The target is a methylated-DNA--[protein]-cysteine S-methyltransferase from Phycisphaerae, possibly a single domain of it: MRYRLLATPTGWFALIDDEGRLRTTWVESADDEELDGAERDESMYEELAGRIIAYFGGAPMDFNDVPTPGGPPFFRRCWEACRRIPPGETRTYAELAAMAGGGNAAARAAGQAMRNNRLPVIIPCHRVRGAGGRLGGFAGEDDPGSVAVDRKRWLLDHEITQTGAGAAALI

The starting design is a 68-residue minibinder: MSEEDKILEEIRKIMFRLRKFNKTMSKKEKIKKLKKVKRLLKKLDPKDPQVKFYSEIAEEFLEILKKQ

Folding the sequences together gives this model.
């Protein structure tokens, strides 16, 4: 298993290659125990890492060349639908389920698909929210005071800056 | 954790807080924190893409804030 770390404003963001299978995740620190026994390789995924850096810099980025991971057919449709949500926009879990070909009653299943997203940022699950303007959970956490929910809020605010107002409006 | 990683950690935390507290942080405090980011970046390899990224953002934000 090999990994590369990016020091994003939202935290240490890891690109992890396990036998040719890419995943992304936040880790708590550059020494996170999750990375124990893995080889740090700062040359891996150089072009993709550059696009992720540019995304955090406010550049419009697309990741459509990165394959959607394997999974249950409905989850894969949710991940594909999630990729179609533009930056600065959000969808509810019910709306995502409908985009994935489910009925509105499939909202809970769409939520589970987002909780199981192995490519956060690339598959922009932070753009999916709860009903009634509620932010909802992120990365398997739904505590409003958690680091994960703070990270989701940061990403959404970041994208709004890039689509509706210049940097001056938000600094 | 390397010395470079520790410096990047400090920089990224400042940048996170600048956005999170944008509406409540004073202009003076924002400038102070961005100047600290620039000082920390001088300790890192300027050819590192992350160093270039943070340098450009810090300079842009400082320029915007000084015009307000």

The site includes target strand residues Leu6, Ala7 and Trp12, the loop from Thr8 to Gly11, and helical surfaces around Ile53 and Trp154. The binder's first helix reaches from target Ala30 and Trp12 across to Trp154, while its third meets Leu6, Ile53 and the target's C-terminal end.

All structures and effects here are computed predictions, with no experiment to confirm them. Each mutant changes a binder residue and is compared with the reference, the best design so far.

## Mutant 1: D5E

Asp5, in the binder's first helix, rests against target Trp12 and Ala30 and forms a salt bridge with Arg40. Lengthening it to glutamate has a strongly negative predicted effect. The complex cannot be modelled with confidence. Since the charge is preserved, side-chain length probably matters.

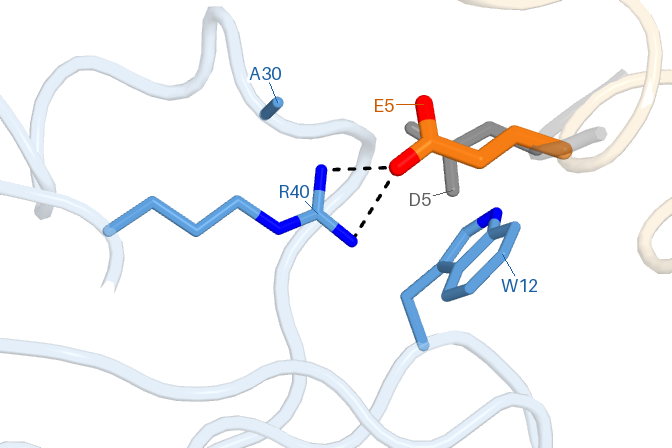
D5E near target Trp12, Ala30 and Arg40, with the old side chain gray, the new one orange and target residues blue. In every panel, a dashed line is a polar contact in that particular model; the description keeps to bonds found in a majority of the models.

## Mutant 2: D5F

Phenylalanine now replaces the same aspartate beside target Trp12, Ala30 and Arg40. The mutant underperforms badly in silico. Its placement is uncertain, but a ring cannot form the salt bridge and may be too bulky.

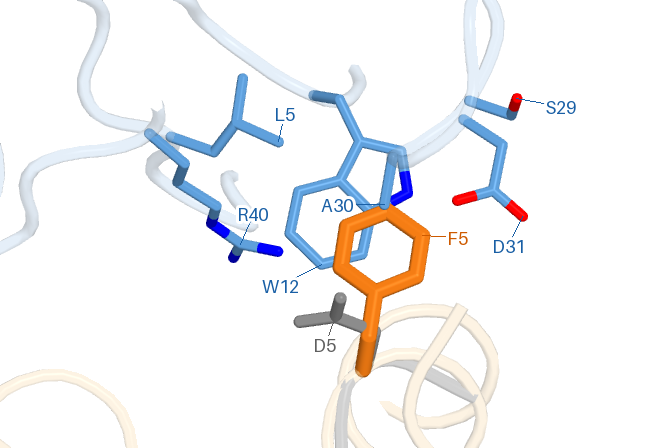
D5F overlaid on the reference pose, near target Trp12, Ala30 and Arg40.

## Mutant 3: R12M

Binder Arg12, also in the first helix, lies along target Ala7, Thr8 and Gly11. With methionine here, predicted affinity is essentially unchanged, and the reference stays. Met12 keeps those contacts and adds target Trp12, while binder Tyr54 gains contact with Ala7 and binder Asn22 loses a hydrogen bond to Ile171. The positive charge appears dispensable.

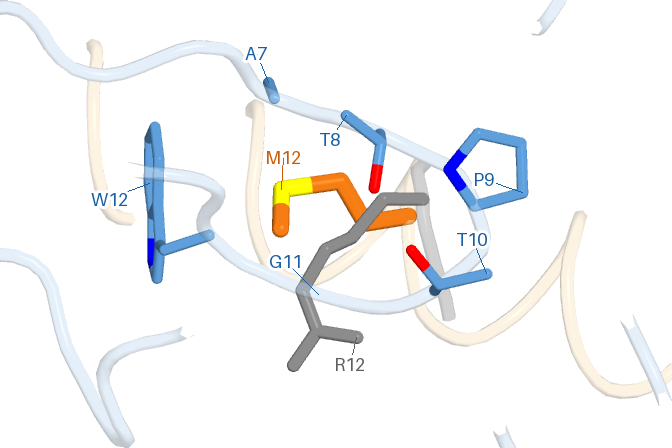
R12M beside target residues Ala7 through Trp12.

## Mutant 4: R19A

Arg19, farther along that helix, leans on target Trp154, Asp157 and His158 and hydrogen-bonds to His158 and Thr161. Trimming it to alanine is computed to be unfavorable. Only the Trp154 contact survives, so arginine's reach and polar tip likely both contribute.

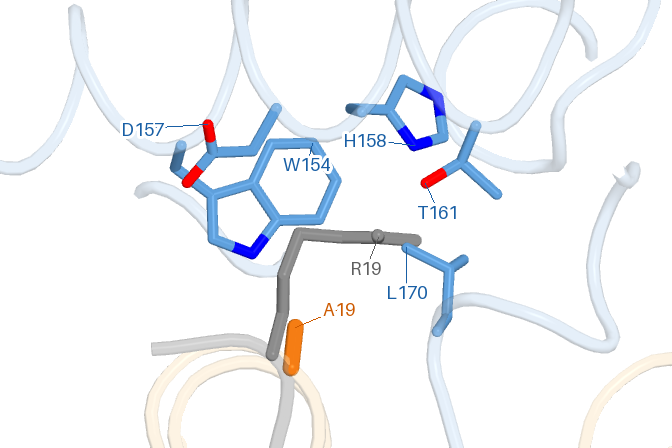
R19A with target Trp154, Asp157, His158 and Thr161.

## Mutant 5: E9V

Glu9, in the first helix, touches target Trp12 and hydrogen-bonds to it. Valine in its place is expected to hurt considerably. No reliable complex emerges. Valine cannot accept a hydrogen bond from the indole NH and suits helices poorly, and either could be responsible.

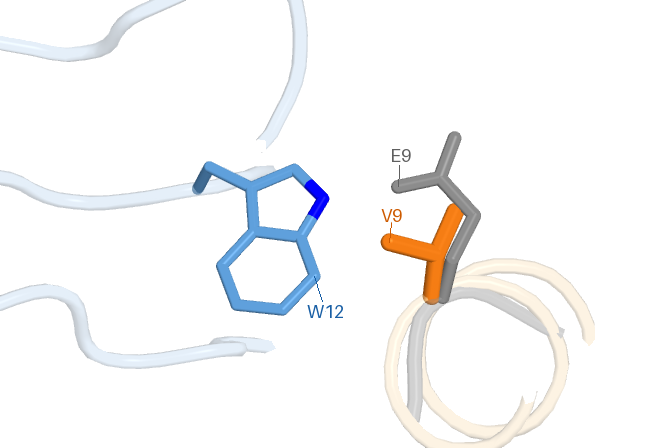
E9V overlaid on the reference pose, beside target Trp12.

## Mutant 6: K20R

Lys20, in the first helix, forms a salt bridge with target Asp150. When it becomes arginine, predicted affinity decreases. Arg20 loses the bridge and merely grazes target Ala165, Gly166 and Ala167. Binder Met1 also lets go of Asp31, and binder Asn22 loses its bond to Ile171. The broader guanidinium group may fit less well than lysine's amine.

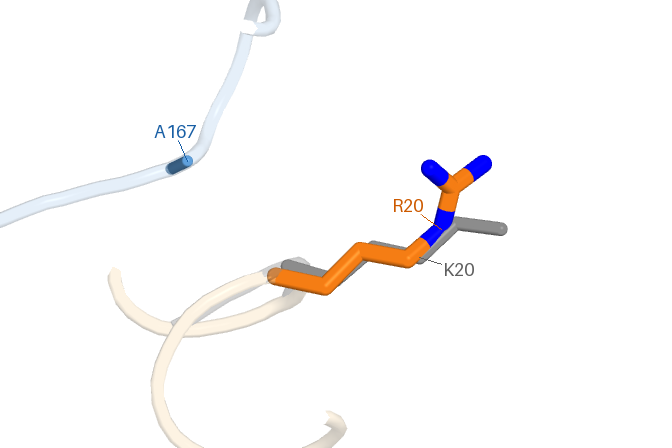
K20R near target Ala167, with the earlier binder overlaid on the new pose.

## Mutant 7: E9D

Glu9, the hydrogen-bonding partner of target Trp12, is shortened to aspartate. The predicted effect is positive, and this mutant becomes the reference. Asp9 keeps both the bond and the contact. A less flexible side chain may hold the carboxylate in place more easily, though the contacts alone do not explain the gain.

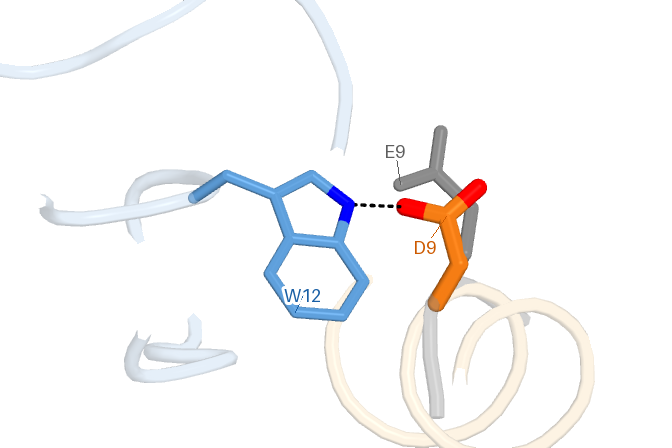
E9D beside target Trp12.

## Mutant 8: F53A

Phe53, in the binder's third helix, sits against target Ile53, Phe56 and Gly57. The alanine mutant outperforms the reference in silico and replaces it, carrying E9D along. Ala53 only brushes Ile53. Binder Arg19 and Phe61 also lose contact with target Leu170, as does binder Glu60 with Ala167. These losses do not explain an improvement; perhaps the ring crowded the interface.

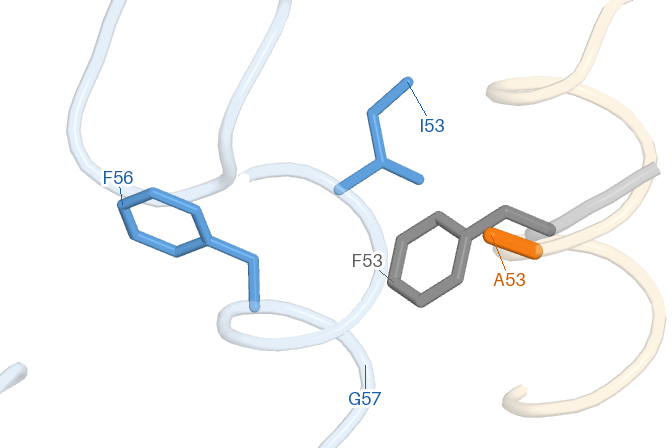
F53A facing target Ile53, Phe56 and Gly57.

## Mutant 9: N22T

Asn22, in the loop after the first helix, hydrogen-bonds to the backbone of target Leu170 and touches Ile171. Threonine here is computed to be about neutral and is not kept. It preserves both interactions and also nestles against Leu170, its hydroxyl presumably standing in for the amide.

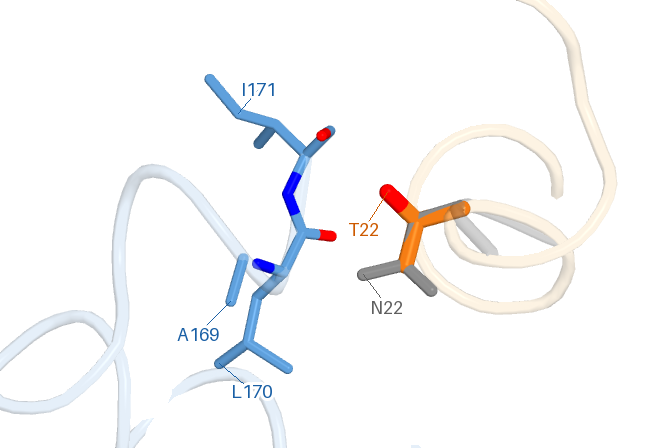
N22T near target Ala169, Leu170 and Ile171.

## Mutant 10: R12F

Phenylalanine replaces binder Arg12 along target Ala7, Thr8 and Gly11. Predicted affinity decreases sharply. The binding arrangement is too uncertain to read. Methionine was tolerated, so the rigid ring is a likelier culprit than the lost charge.

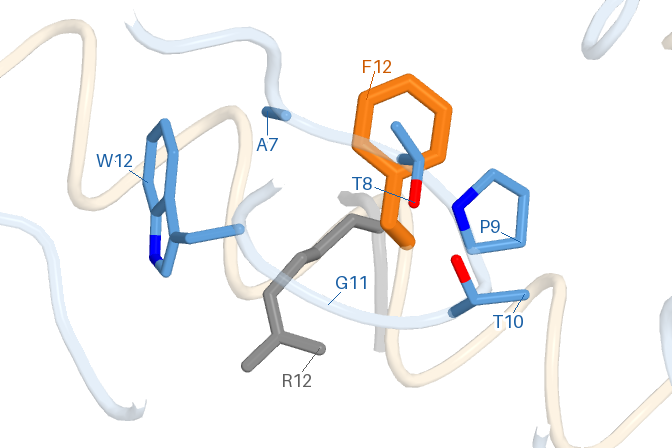
R12F beside target residues Ala7 through Trp12.

## Mutant 11: F16D

Phe16, in the first helix, contacts target Pro9, Asp150 and Trp154, and its backbone hydrogen-bonds to Trp154. The change to aspartate is computed to be highly unfavorable. The binder has no dependable placement. Aspartate probably gives up nonpolar contact while bringing a repelling charge close to Asp150.

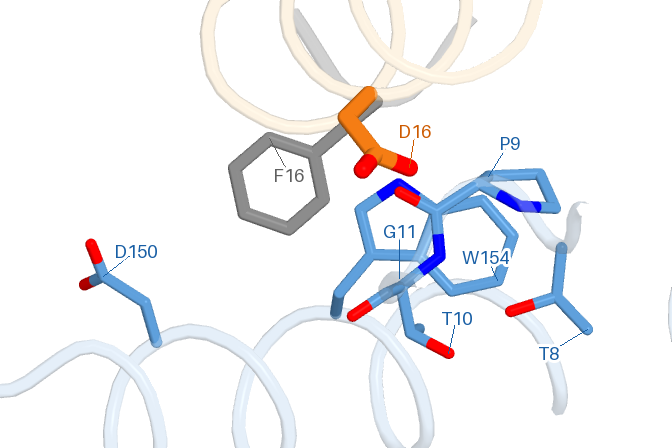
F16D overlaid on the reference pose, near target Pro9, Asp150 and Trp154.

## Mutant 12: R12K

Binder Arg12, against target Ala7, Thr8 and Gly11, now becomes lysine. The predicted effect is strongly negative. No trustworthy structure shows why. Charge is evidently not enough; lysine's compact charged tip may be harder to accommodate here than arginine's flat group or methionine's neutral one.

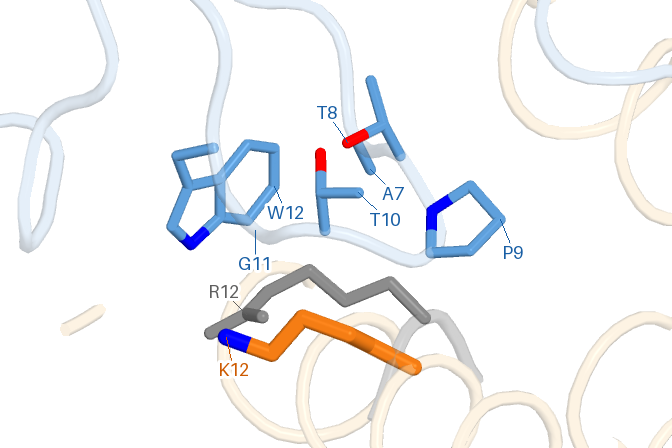
R12K with target residues Ala7 through Trp12.

## Mutant 13: Q50V

Gln50, in the third helix, touches target Leu6 and Ile53 and hydrogen-bonds to the backbone of Ala7. With valine, the design underperforms by a wide margin in silico. The modelled complex is unreliable, but a short, nonpolar side chain would plausibly leave that strand's backbone without its partner.

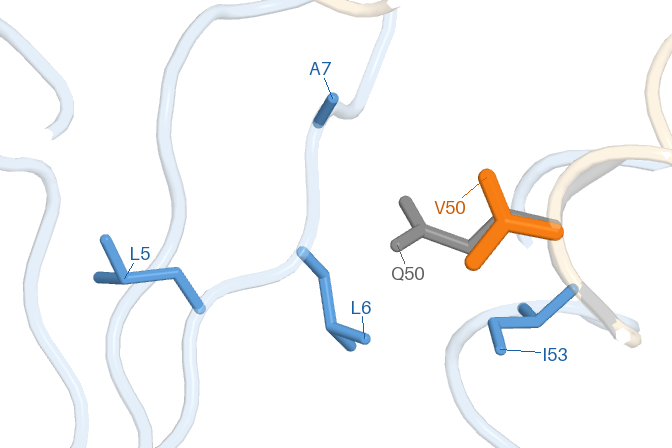
Q50V overlaid on the reference pose, near target Leu6, Ala7 and Ile53.

## Mutant 14: D9Y

Asp9 touches and hydrogen-bonds to target Trp12. Exchanging it for tyrosine is expected to hurt a great deal. The binder's position is left in doubt. Together with the valine result, this suggests that Trp12 favors a carboxylate here over added nonpolar surface.

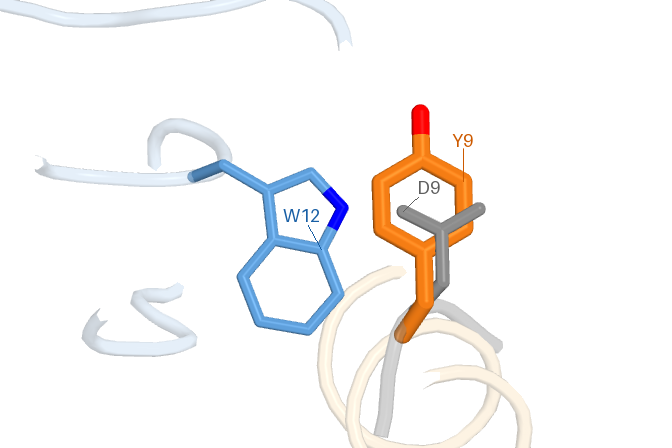
D9Y beside target Trp12.

## Mutant 15: F16M

Methionine takes the place of Phe16 among target Pro9, Asp150 and Trp154. Predicted affinity decreases steeply. Met16 retains only Pro9. Binder Arg19 loses Asp157 and its bond to Thr161, and binder Asn22 its bond to Leu170, although binder Phe61 regains contact with Leu170. Hydrophobicity alone seems insufficient; the ring probably bridges Pro9 and Trp154 and steadies its neighbors.

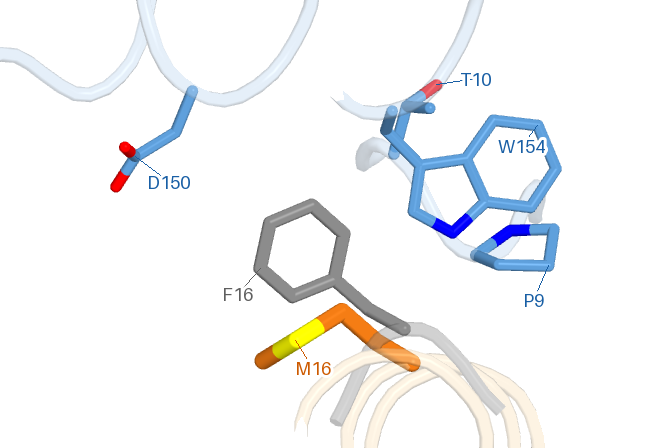
F16M with target Pro9, Asp150 and Trp154.

## Mutant 16: N22H

Histidine replaces Asn22, which bonds to the backbone of target Leu170 and touches Ile171. The predicted effect is negligible, and the reference stands. His22 contacts both residues without the hydrogen bond, and binder Arg19 loses its bond to Thr161. Either those bonds matter little or the added contact compensates.

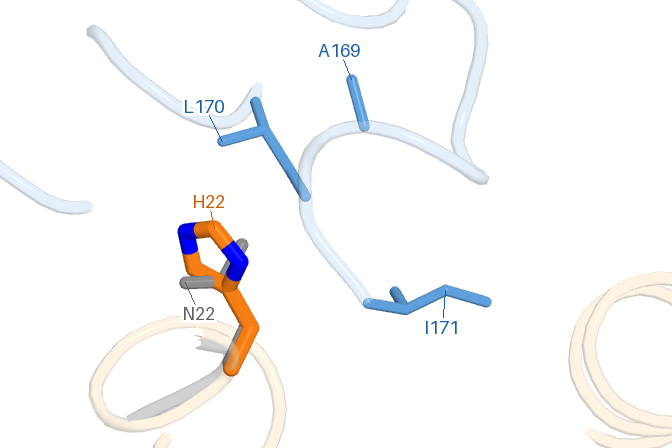
N22H near target Ala169, Leu170 and Ile171.

## Mutant 17: L65I

Leu65, late in the third helix, rests on target Ile171. The isoleucine mutant performs on a par with the reference in silico and is not adopted. Ile65 keeps the contact, while binder Arg19 again loses its bond to Thr161. Either aliphatic shape seems to suit this spot.

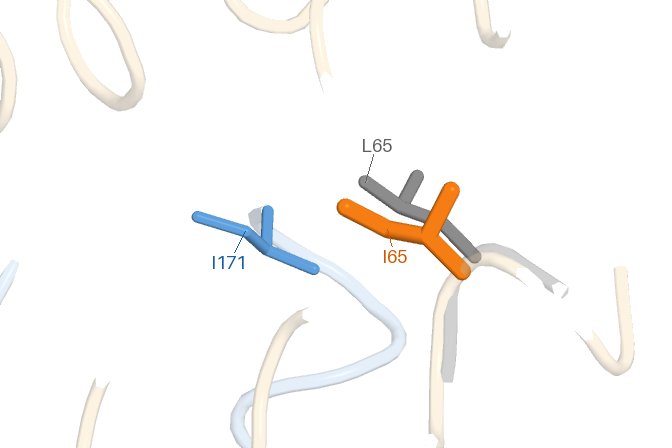
L65I beside target Ile171.

## Mutant 18: R12H

Histidine is substituted for binder Arg12 along target Ala7, Thr8 and Gly11. This change is computed to be unfavorable. His12 holds Gly11 and gains target Trp12 but loses Ala7 and Thr8. Binder Leu8 and Tyr54 pick up target Trp12 and Ala7 respectively, while the bonds from binder Phe16 to Trp154 and Arg19 to Thr161 disappear. A short ring apparently cannot follow the loop as arginine or methionine does.

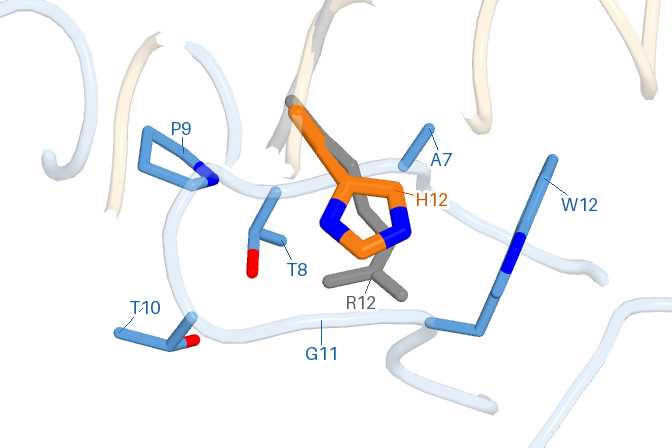
R12H beside target residues Ala7 through Trp12.

## What the target wants

The best design combines E9D and F53A. It far outperforms the start in silico, and its interface is predicted with confidence: MSEEDKILDEIRKIMFRLRKFNKTMSKKEKIKKLKKVKRLLKKLDPKDPQVKAYSEIAEEFLEILKKQ

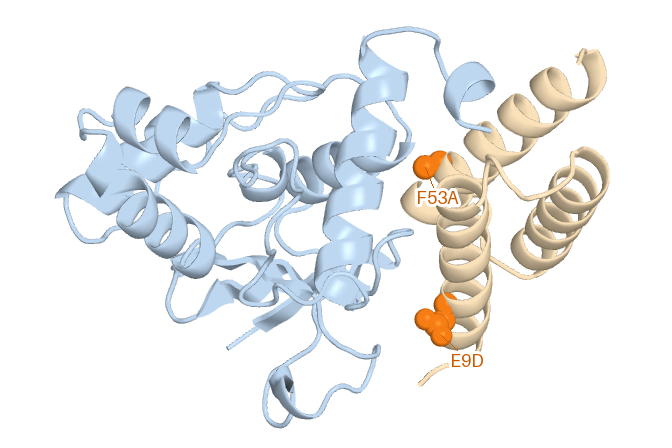
The final complex, with the target pale blue, the binder pale orange and the changed side chains as orange spheres.

The predictions place much of the interface on the binder's first helix. They favor short carboxylates at positions 5 and 9, with Asp5 pairing with target Arg40 and Asp9 bonding to target Trp12. Position 12 takes arginine or methionine along the target loop, and position 16 favors an aromatic ring between target Pro9 and Trp154. Binder Arg19 supplies the reach to His158, and Lys20 the salt bridge to Asp150.

On the third helix, the predictions favor glutamine at position 50, bonded to the backbone of target Ala7, and a small side chain at 53. Binder positions 22 and 65, near the target's C-terminus, tolerate the changes tried.

The computed results argue against rings at binder positions 5, 9 and 12, valine at 9 or 50, alanine at 19, and aspartate or methionine at 16. Matching charge is no safeguard either: D5E, R12K and K20R all lower predicted affinity.